# Fitting a nanobody to a helix-turn-helix protein

The site on this DNA-binding helix-turn-helix protein from [Clostridium] leptum mixes greasy side chains with charges and exposed backbone. A binder must cover the former while compensating the polar groups for any water it displaces.

Target: MKNLFGAILQELRKDHKITQKDLADILGVTSKTISNYETGSQFPDLLIIIKLAEYFDVNMDYLGGRTRISSKWETIEKGLEVNNLNLNLDDLLTLDNEDKKLIISFIKRLRKQKSYPQKNKNSI

Starting nanobody: QVQLVESGGGLVQPGRSLRLSCAASGYIVSNGHSAWYRQAPGKQRELVASIFSDGSTNYADSVKGRFTISRDNGKNTVYLQMNSLKPEDTAVYYCNVKSPTYWGQGTQVTVSS

Computed backbone of the complex, before any changes:
Amino acid sequence: MKNLFGAILQELRKDHKITQKDLADILGVTSKTISNYETGSQFPDLLIIIKLAEYFDVNMDYLGGRTRISSKWETIEKGLEVNNLNLNLDDLLTLDNEDKKLIISFIKRLRKQKSYPQKNKNSI
Amino acid sequence: QVQLVESGGGLVQPGRSLRLSCAASGYIVSNGHSAWYRQAPGKQRELVASIFSDGSTNYADSVKGRFTISRDNGKNTVYLQMNSLKPEDTAVYYCNVKSPTYWGQGTQVTVSS
Repeated sequence: MKNLFGAILQELRKDHKITQKDLADILGVTSKTISNYETGSQFPDLLIIIKLAEYFDVNMDYLGGRTRISSKWETIEKGLEVNNLNLNLDDLLTLDNEDKKLIISFIKRLRKQKSYPQKNKNSI
Repeated sequence: QVQLVESGGGLVQPGRSLRLSCAASGYIVSNGHSAWYRQAPGKQRELVASIFSDGSTNYADSVKGRFTISRDNGKNTVYLQMNSLKPEDTAVYYCNVKSPTYWGQGTQVTVSS
């Protein structure tokens, strides 16, 4: 099985401009342990993965390579709330394709009409 | 706007104690990772102690058993209790939070007879 976690961890560490020693000190492990995580010689337990997700502000599916969306689910859910609206992601995801297309087209129209900050290539 | 304000530094004799405080505004300290770093003149900034949202803590070897990081969620403040201070603890101490990254201005700790 390909070590997607190790590659993602290394990219996150380098993007944050910290050394393997820096990350080791933050987590309370050795620099060798971080090196082993990045190469796939050793895999972290669940608690270390949770702490990595917290430290780097990414969801755990991103760390596992299952998604390119790094935002925590709480941040996404909160970003969808507007003045006591009770929209959750399941309501949005269970729409049929025609309704999804309508919503997507509306979002695209609004973004074209308004100036929104441009996302960099490493964020959602 | 996020602000981190460190306080509690000063000049103390070896063997004495200090308690540093990092009061946060615009950022909820219990939601993420917080840390204390220090930088002595001519040296790189180094981790002293860290605390995760679940309350777990980690310490640099040089301070284990002497320093304790903690937080008070009601006051939105992170603390560093520094006991048995040594001259090598002399540095500017910085409060740090992640998600996103913010730094305080630093507070000077000087341990000298």

Numbering runs sequentially along each chain, without an antibody scheme. All structures and outcomes here are computed, and none is measured.

Initially, the binder's His33 (CDR1) and Phe52 (CDR2) lie against the target's helical Ile26, while its Lys98 (CDR3) rests on the target's Tyr55. Substitutions are in the binder, and each design is compared with the reference, the best design so far.

## Design 1

Problem: How does His33→Phe + Ser50→Asn affect predicted affinity?

Solution: It increases, making this the reference. Phe33 keeps histidine's packing on the target's Ile26 and Tyr55, and a less polar ring may suit those neighbours. In CDR2, Asn50 preserves serine's hydrogen bond to the target's Ile26 backbone. Either substitution could be responsible.

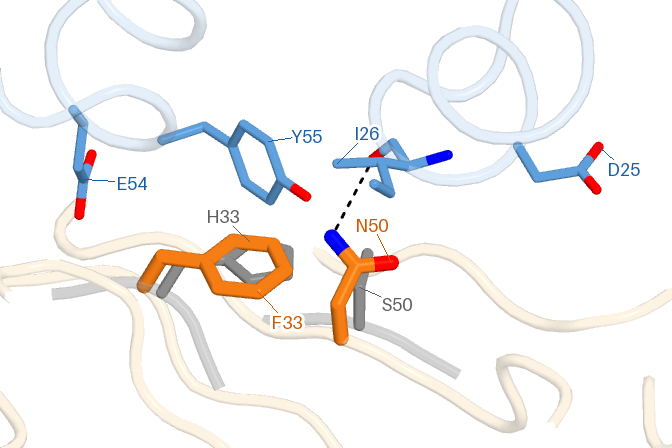
His33→Phe + Ser50→Asn, old side chains gray and new orange, with target Ile26, Glu54 and Tyr55 in blue. Each close-up shows one of several predicted models, with close polar atoms joined by dashes; only those that persist from model to model count as bonds in the text.

## Design 2

Problem: Is predicted binding gained or reduced with Ser53→Asp + Asp54→Tyr?

Solution: Greatly reduced. In CDR2, Asp53 replaces serine's side-chain hydrogen bond to the target's Glu54 with a nearby like charge, which probably repels it. Binder Asp54 grazes the target's Lys51, whereas Tyr54 finds no steady partner.

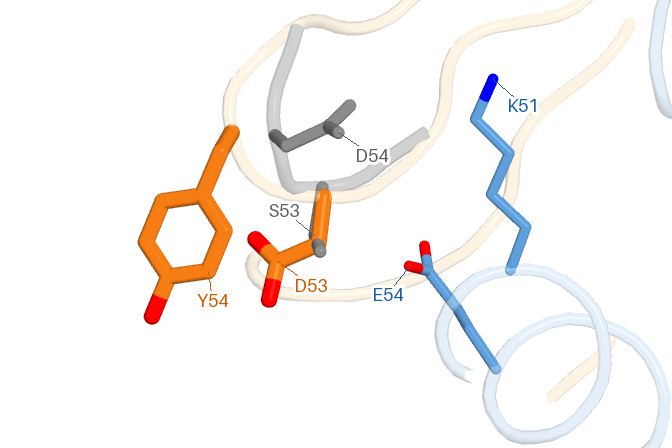
Ser53→Asp + Asp54→Tyr with target Lys51 and Glu54.

## Design 3

Problem: Can Phe52→Tyr + Asp54→Lys out-bind the reference in the model?

Solution: No, it falls far short and cannot be placed reliably. Phe52 lies against the target's Ile26, Lys51 and Glu54, where an added hydroxyl may fit poorly. The binder's new lysine could also repel that Lys51.

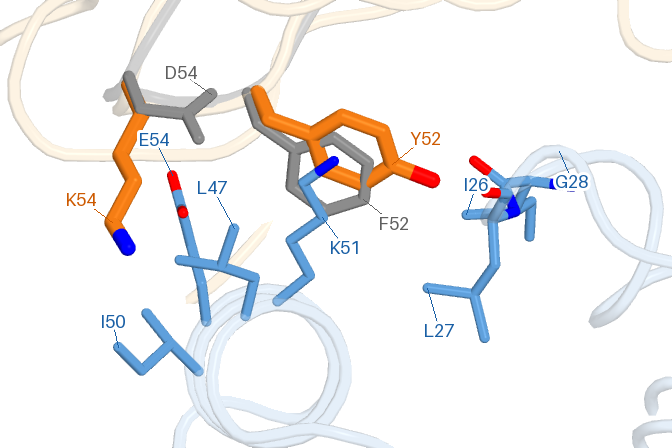
Phe52→Tyr + Asp54→Lys laid onto the reference pose, with target Ile26, Lys51 and Glu54.

## Design 4

Problem: Does Gly32→Asn + Ser99→His help or hurt predicted binding, or is it neutral?

Solution: About neutral, so the reference stays. Asn32, like glycine, only brushes the target's Glu54. His99 turns serine's glancing contacts into hydrogen bonds with the target's Glu54, Tyr55 and Asp57 backbone, yet brings no evident benefit.

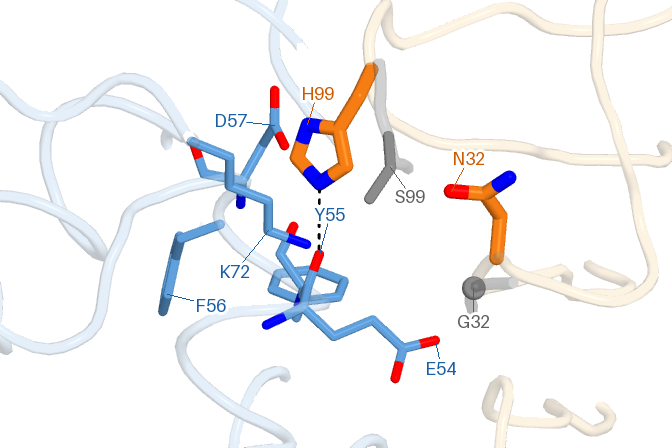
Gly32→Asn + Ser99→His with target Glu54, Tyr55, Phe56 and Asp57.

## Design 5

Problem: Does Asn31→Gly + Phe33→Tyr leave predicted binding better or worse?

Solution: Better, and both substitutions carry forward. Tyr33 keeps its backbone hydrogen bond to the target's Glu54 and extends its packing from Ile26 and Tyr55 to that glutamate. A polar-tipped ring plausibly suits this mixed surface, although Gly31, which like asparagine only skims the target, may contribute through loop shape.

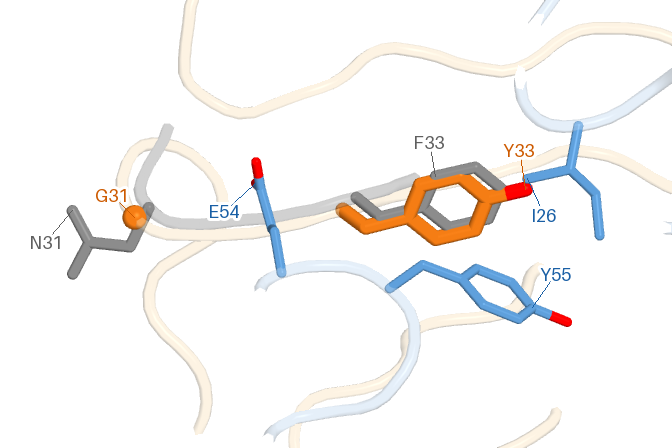
Asn31→Gly + Phe33→Tyr with target Ile26, Glu54 and Tyr55.

## Design 6

Problem: What does Gly32→Lys + Tyr33→Asp do to expected affinity?

Solution: It drops sharply, and no dependable pose emerges. Aspartate removes the ring covering the target's Ile26 and Tyr55 and may repel its Glu54. Lys32 could also disturb CDR1.

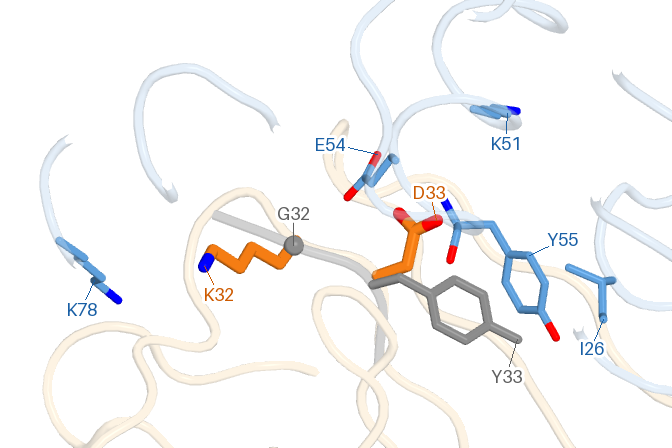
Gly32→Lys + Tyr33→Asp laid onto the reference pose, with target Ile26, Glu54 and Tyr55.

## Design 7

Problem: Does Gly31→Lys + Lys98→Leu gain or lose modelled binding?

Solution: It loses. Leu98 meets the target's Asp57 instead of Tyr55, Lys31 makes no lasting contact, and binder Tyr33 loses its backbone hydrogen bond. New CDR3 contacts with the target's His16 apparently do not compensate.

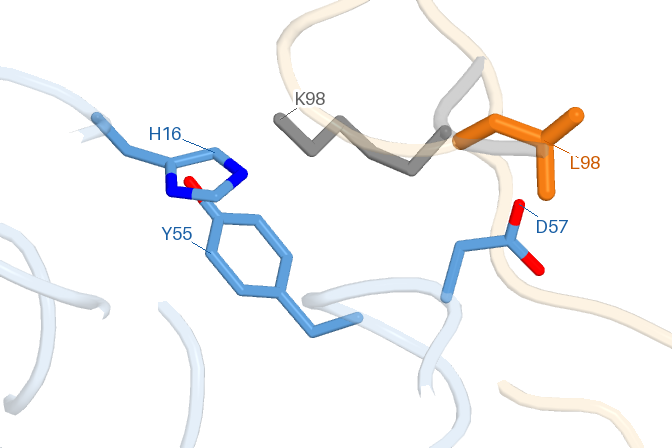
Lys98→Leu with target His16, Tyr55 and Asp57.

## Design 8

Problem: Is Tyr33→Arg + Ser99→Thr predicted to beat the reference?

Solution: No, it trails badly, with no trustworthy pose. Arginine might pair with the target's Glu54, but probably replaces the aromatic packing poorly. Threonine's methyl could also disturb the hydrogen bond Ser99 makes to the target's Asp57.

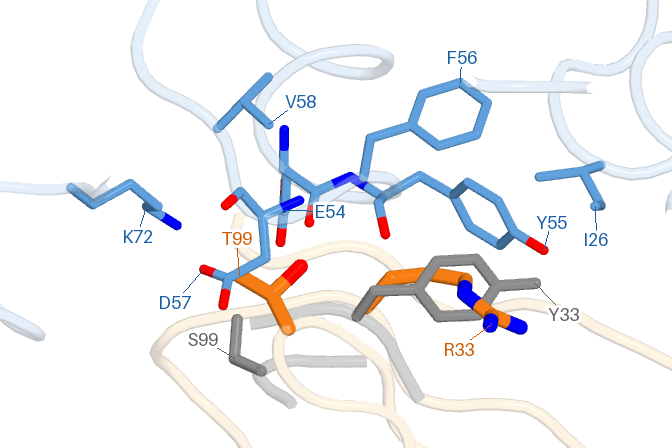
Tyr33→Arg + Ser99→Thr laid onto the reference pose, with target Ile26, Glu54, Tyr55 and Asp57.

## Design 9

Problem: Is Gly26→Ala + Tyr33→Ala computed to be helpful, harmful or neutral?

Solution: Very harmful, leaving the pose uncertain. Binder Gly26, in CDR1, has no steady target contact, so losing the ring against the target's Ile26 and Tyr55 is the likelier cause.

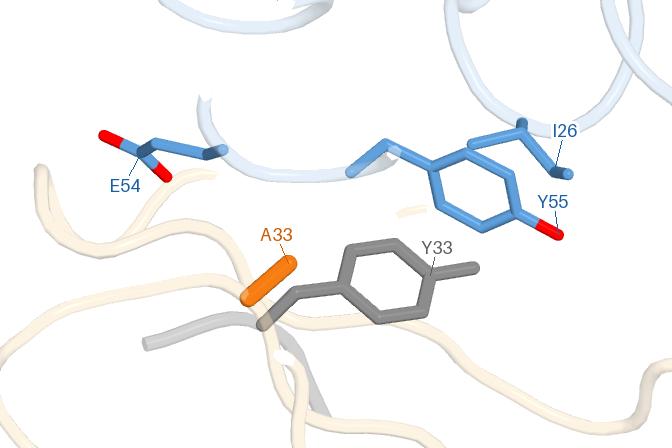
Tyr33→Ala with target Ile26, Glu54 and Tyr55.

## Design 10

Problem: Is expected binding better or worse with Phe52→Tyr + Pro100→Gly?

Solution: Far worse. Tyr52 adds a hydrogen bond to the target's Ile26 backbone, but the binder shifts, losing Tyr33's backbone bond and Lys98's packing on target Tyr55. Gly100 gives up proline's light touch on target Asp57 and may loosen CDR3.

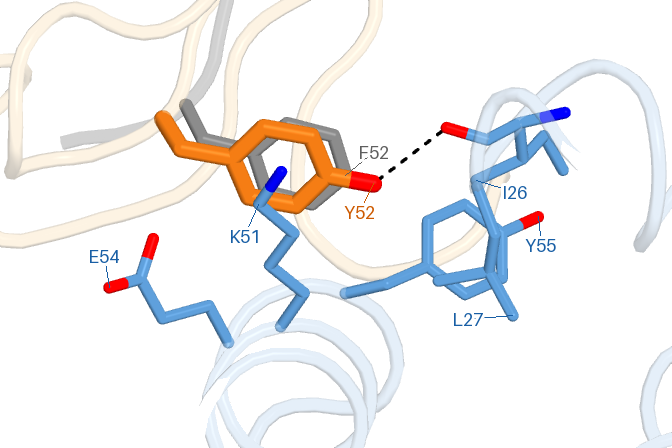
Phe52→Tyr with target Ile26, Lys51 and Glu54.

## Design 11

Problem: How does modelled affinity respond to Lys98→Leu + Pro100→Gly?

Solution: It decreases. Leu98 again trades the target's Tyr55 for Asp57, an awkward partner for a hydrocarbon, and Gly100 loses touch. Binder Ser99 gains hydrogen bonds, but Tyr33's backbone bond disappears.

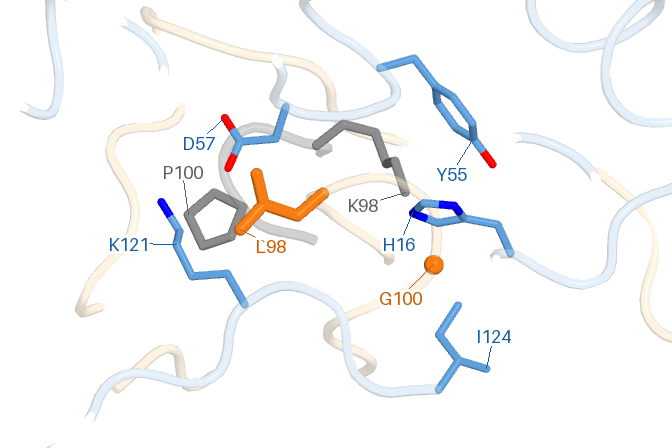
Lys98→Leu + Pro100→Gly with target His16, Tyr55 and Asp57.

## Design 12

Problem: Is computed binding gained or reduced by Gly32→Phe + Lys98→Leu?

Solution: Reduced. The pose moves, Leu98 holds no steady contact, and Phe32, despite its bulk, only grazes the target's Glu54. Lysine's longer chain may be what reaches the target's Tyr55.

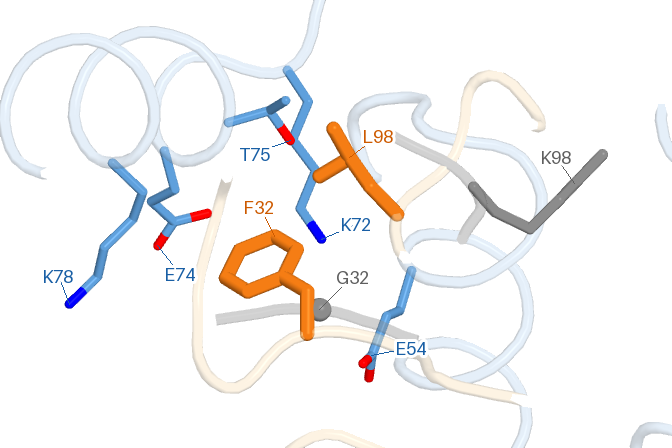
Gly32→Phe + Lys98→Leu, the old binder laid onto the new pose, with target Glu54 and Lys72.

## Design 13

Problem: Can Phe52→Leu + Ser56→Thr surpass the reference's predicted binding?

Solution: No, it falls far below, without a reliable pose. Leucine lacks the flat face Phe52 presents to the target's Lys51 and Glu54. In CDR2, threonine's branch may hinder Ser56's hydrogen bond to that lysine.

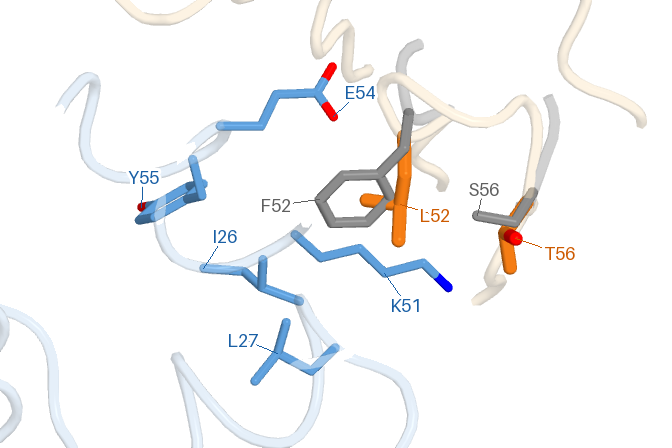
Phe52→Leu + Ser56→Thr laid onto the reference pose, with target Lys51 and Glu54.

## Design 14

Problem: Does Tyr33→Leu + Ser99→Gly help, hurt or leave expected binding unchanged?

Solution: It hurts. Leu33 still packs against the target's Tyr55 but no longer against Ile26 or Glu54, and Gly99 forfeits serine's hydrogen bond to target Asp57. Binder Lys98 leaves Tyr55 for a salt bridge with Asp57, seemingly too little compensation.

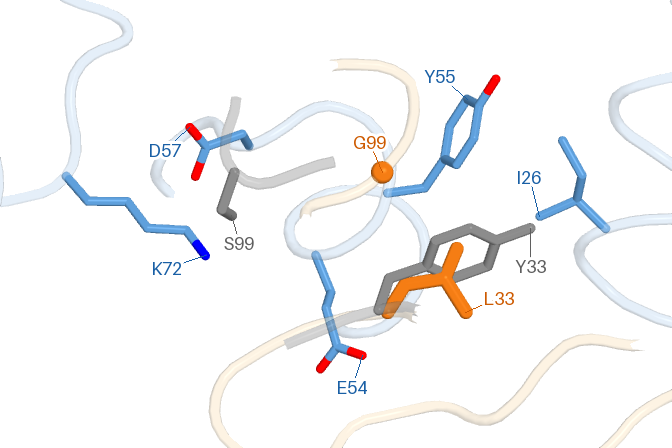
Tyr33→Leu + Ser99→Gly with target Ile26, Glu54, Tyr55 and Asp57.

## Design 15

Problem: Does Asp54→Asn + Asn58→Asp make modelled binding better or worse?

Solution: Much worse. In CDR2, Asp58 gains a salt bridge to the target's Lys51 but loses asparagine's hydrogen bond to the Ile26 backbone, probably because a carboxylate cannot donate one. Binder Tyr33 also leaves that isoleucine, and Asn54 has no steady partner.

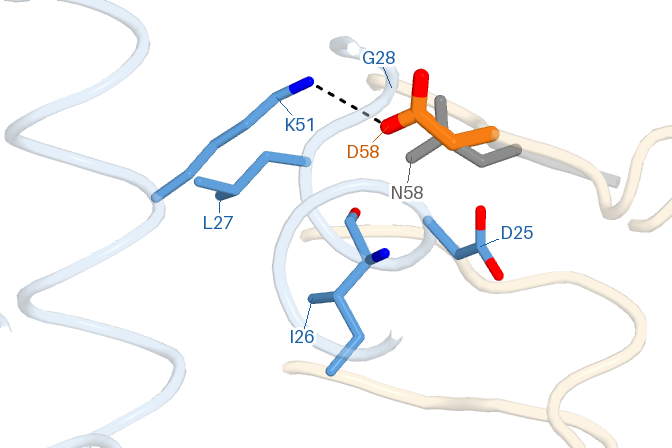
Asn58→Asp with target Ile26, Gly28 and Lys51.

## Design 16

Problem: What is the predicted effect of Lys98→Pro + Pro100→Met on affinity?

Solution: Affinity decreases. Pro98 meets the target's Asp57 rather than Tyr55, and Met100 reaches its Ile18. The binder shifts and Tyr33's backbone bond breaks, suggesting that the new packing costs a better arrangement.

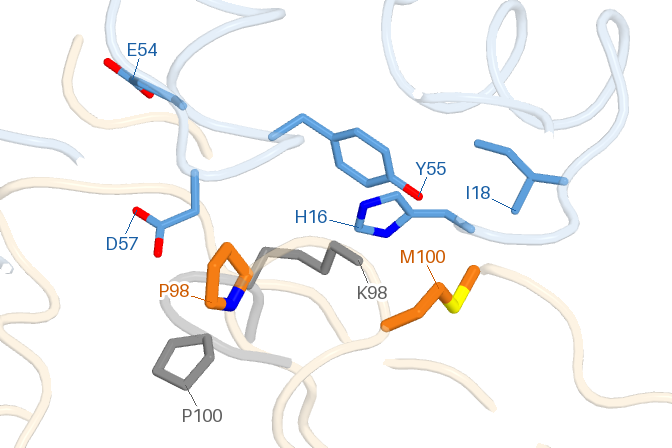
Lys98→Pro + Pro100→Met with target Ile18, Tyr55 and Asp57.

## Design 17

Problem: Does expected binding rise or fall with Asp54→Asn + Asn58→Thr?

Solution: It falls, though less than with Asp58. Thr58 remains a donor, bonding to the target's Ile26 backbone and now Asp25's too, which may explain the smaller loss. Binder Asn54 again lacks a partner, and Tyr33 loses its backbone bond.

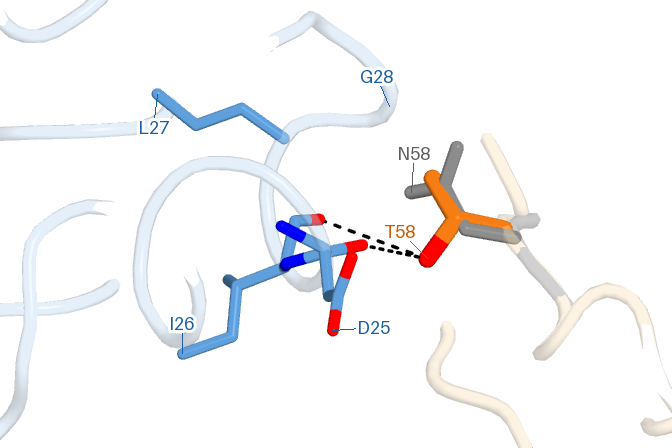
Asn58→Thr with target Asp25 and Ile26.

## Design 18

Problem: Can Gly26→Leu + Phe52→Tyr bind more tightly than the reference in the model?

Solution: No, it falls far short, with no credible pose. Binder position 26 starts without steady contacts, though leucine could distort CDR1. Every Tyr52 design fares badly, implicating the hydroxyl without isolating it.

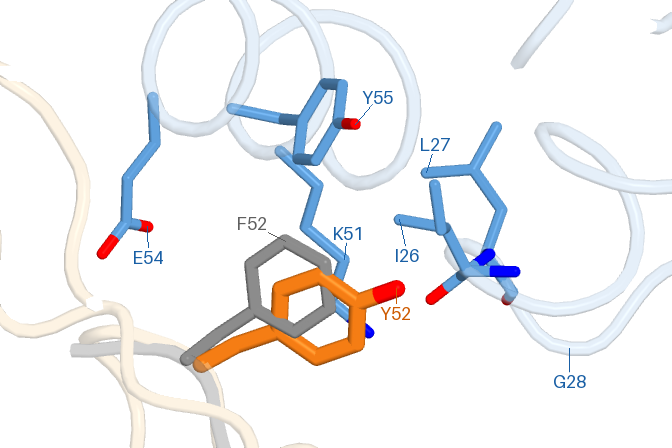
Phe52→Tyr laid onto the reference pose, with target Ile26, Lys51 and Glu54.

## What this target wants

Design 5 is best overall, carrying Asn31→Gly + His33→Tyr + Ser50→Asn. Its predicted binding is far better than the start's, with moderate confidence in the interface.

Final nanobody: QVQLVESGGGLVQPGRSLRLSCAASGYIVSGGYSAWYRQAPGKQRELVANIFSDGSTNYADSVKGRFTISRDNGKNTVYLQMNSLKPEDTAVYYCNVKSPTYWGQGTQVTVSS

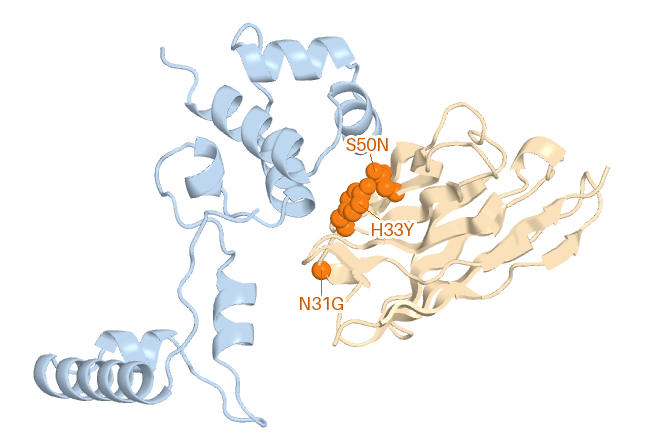
The whole final complex, target pale blue and binder pale orange, with side chains that differ from the start as orange spheres.

The predictions favor an aromatic ring at binder position 33, covering the target's Ile26 and Tyr55 while its backbone bonds to Glu54. They also favor binder Phe52 against target Lys51 and Glu54, and binder Lys98 along target Tyr55. Framework Leu47 adds packing on the target's Asp25 and Ile26.

Neutral hydrogen-bond donors complete the preferred interface: binder Asn50 and Asn58 face the target's Ile26 backbone, while binder Ser53, Ser56 and Ser99 meet its Glu54, Lys51 and Asp57, respectively.

Since substitutions come in pairs, individual preferences remain inferences. The predictions argue against small, aliphatic or charged side chains at binder position 33, tyrosine or leucine at 52, acids at 53 or 58, leucine or proline at 98, and replacing Asp54. They also discourage adding contacts at the expense of the central packing and backbone hydrogen bonds.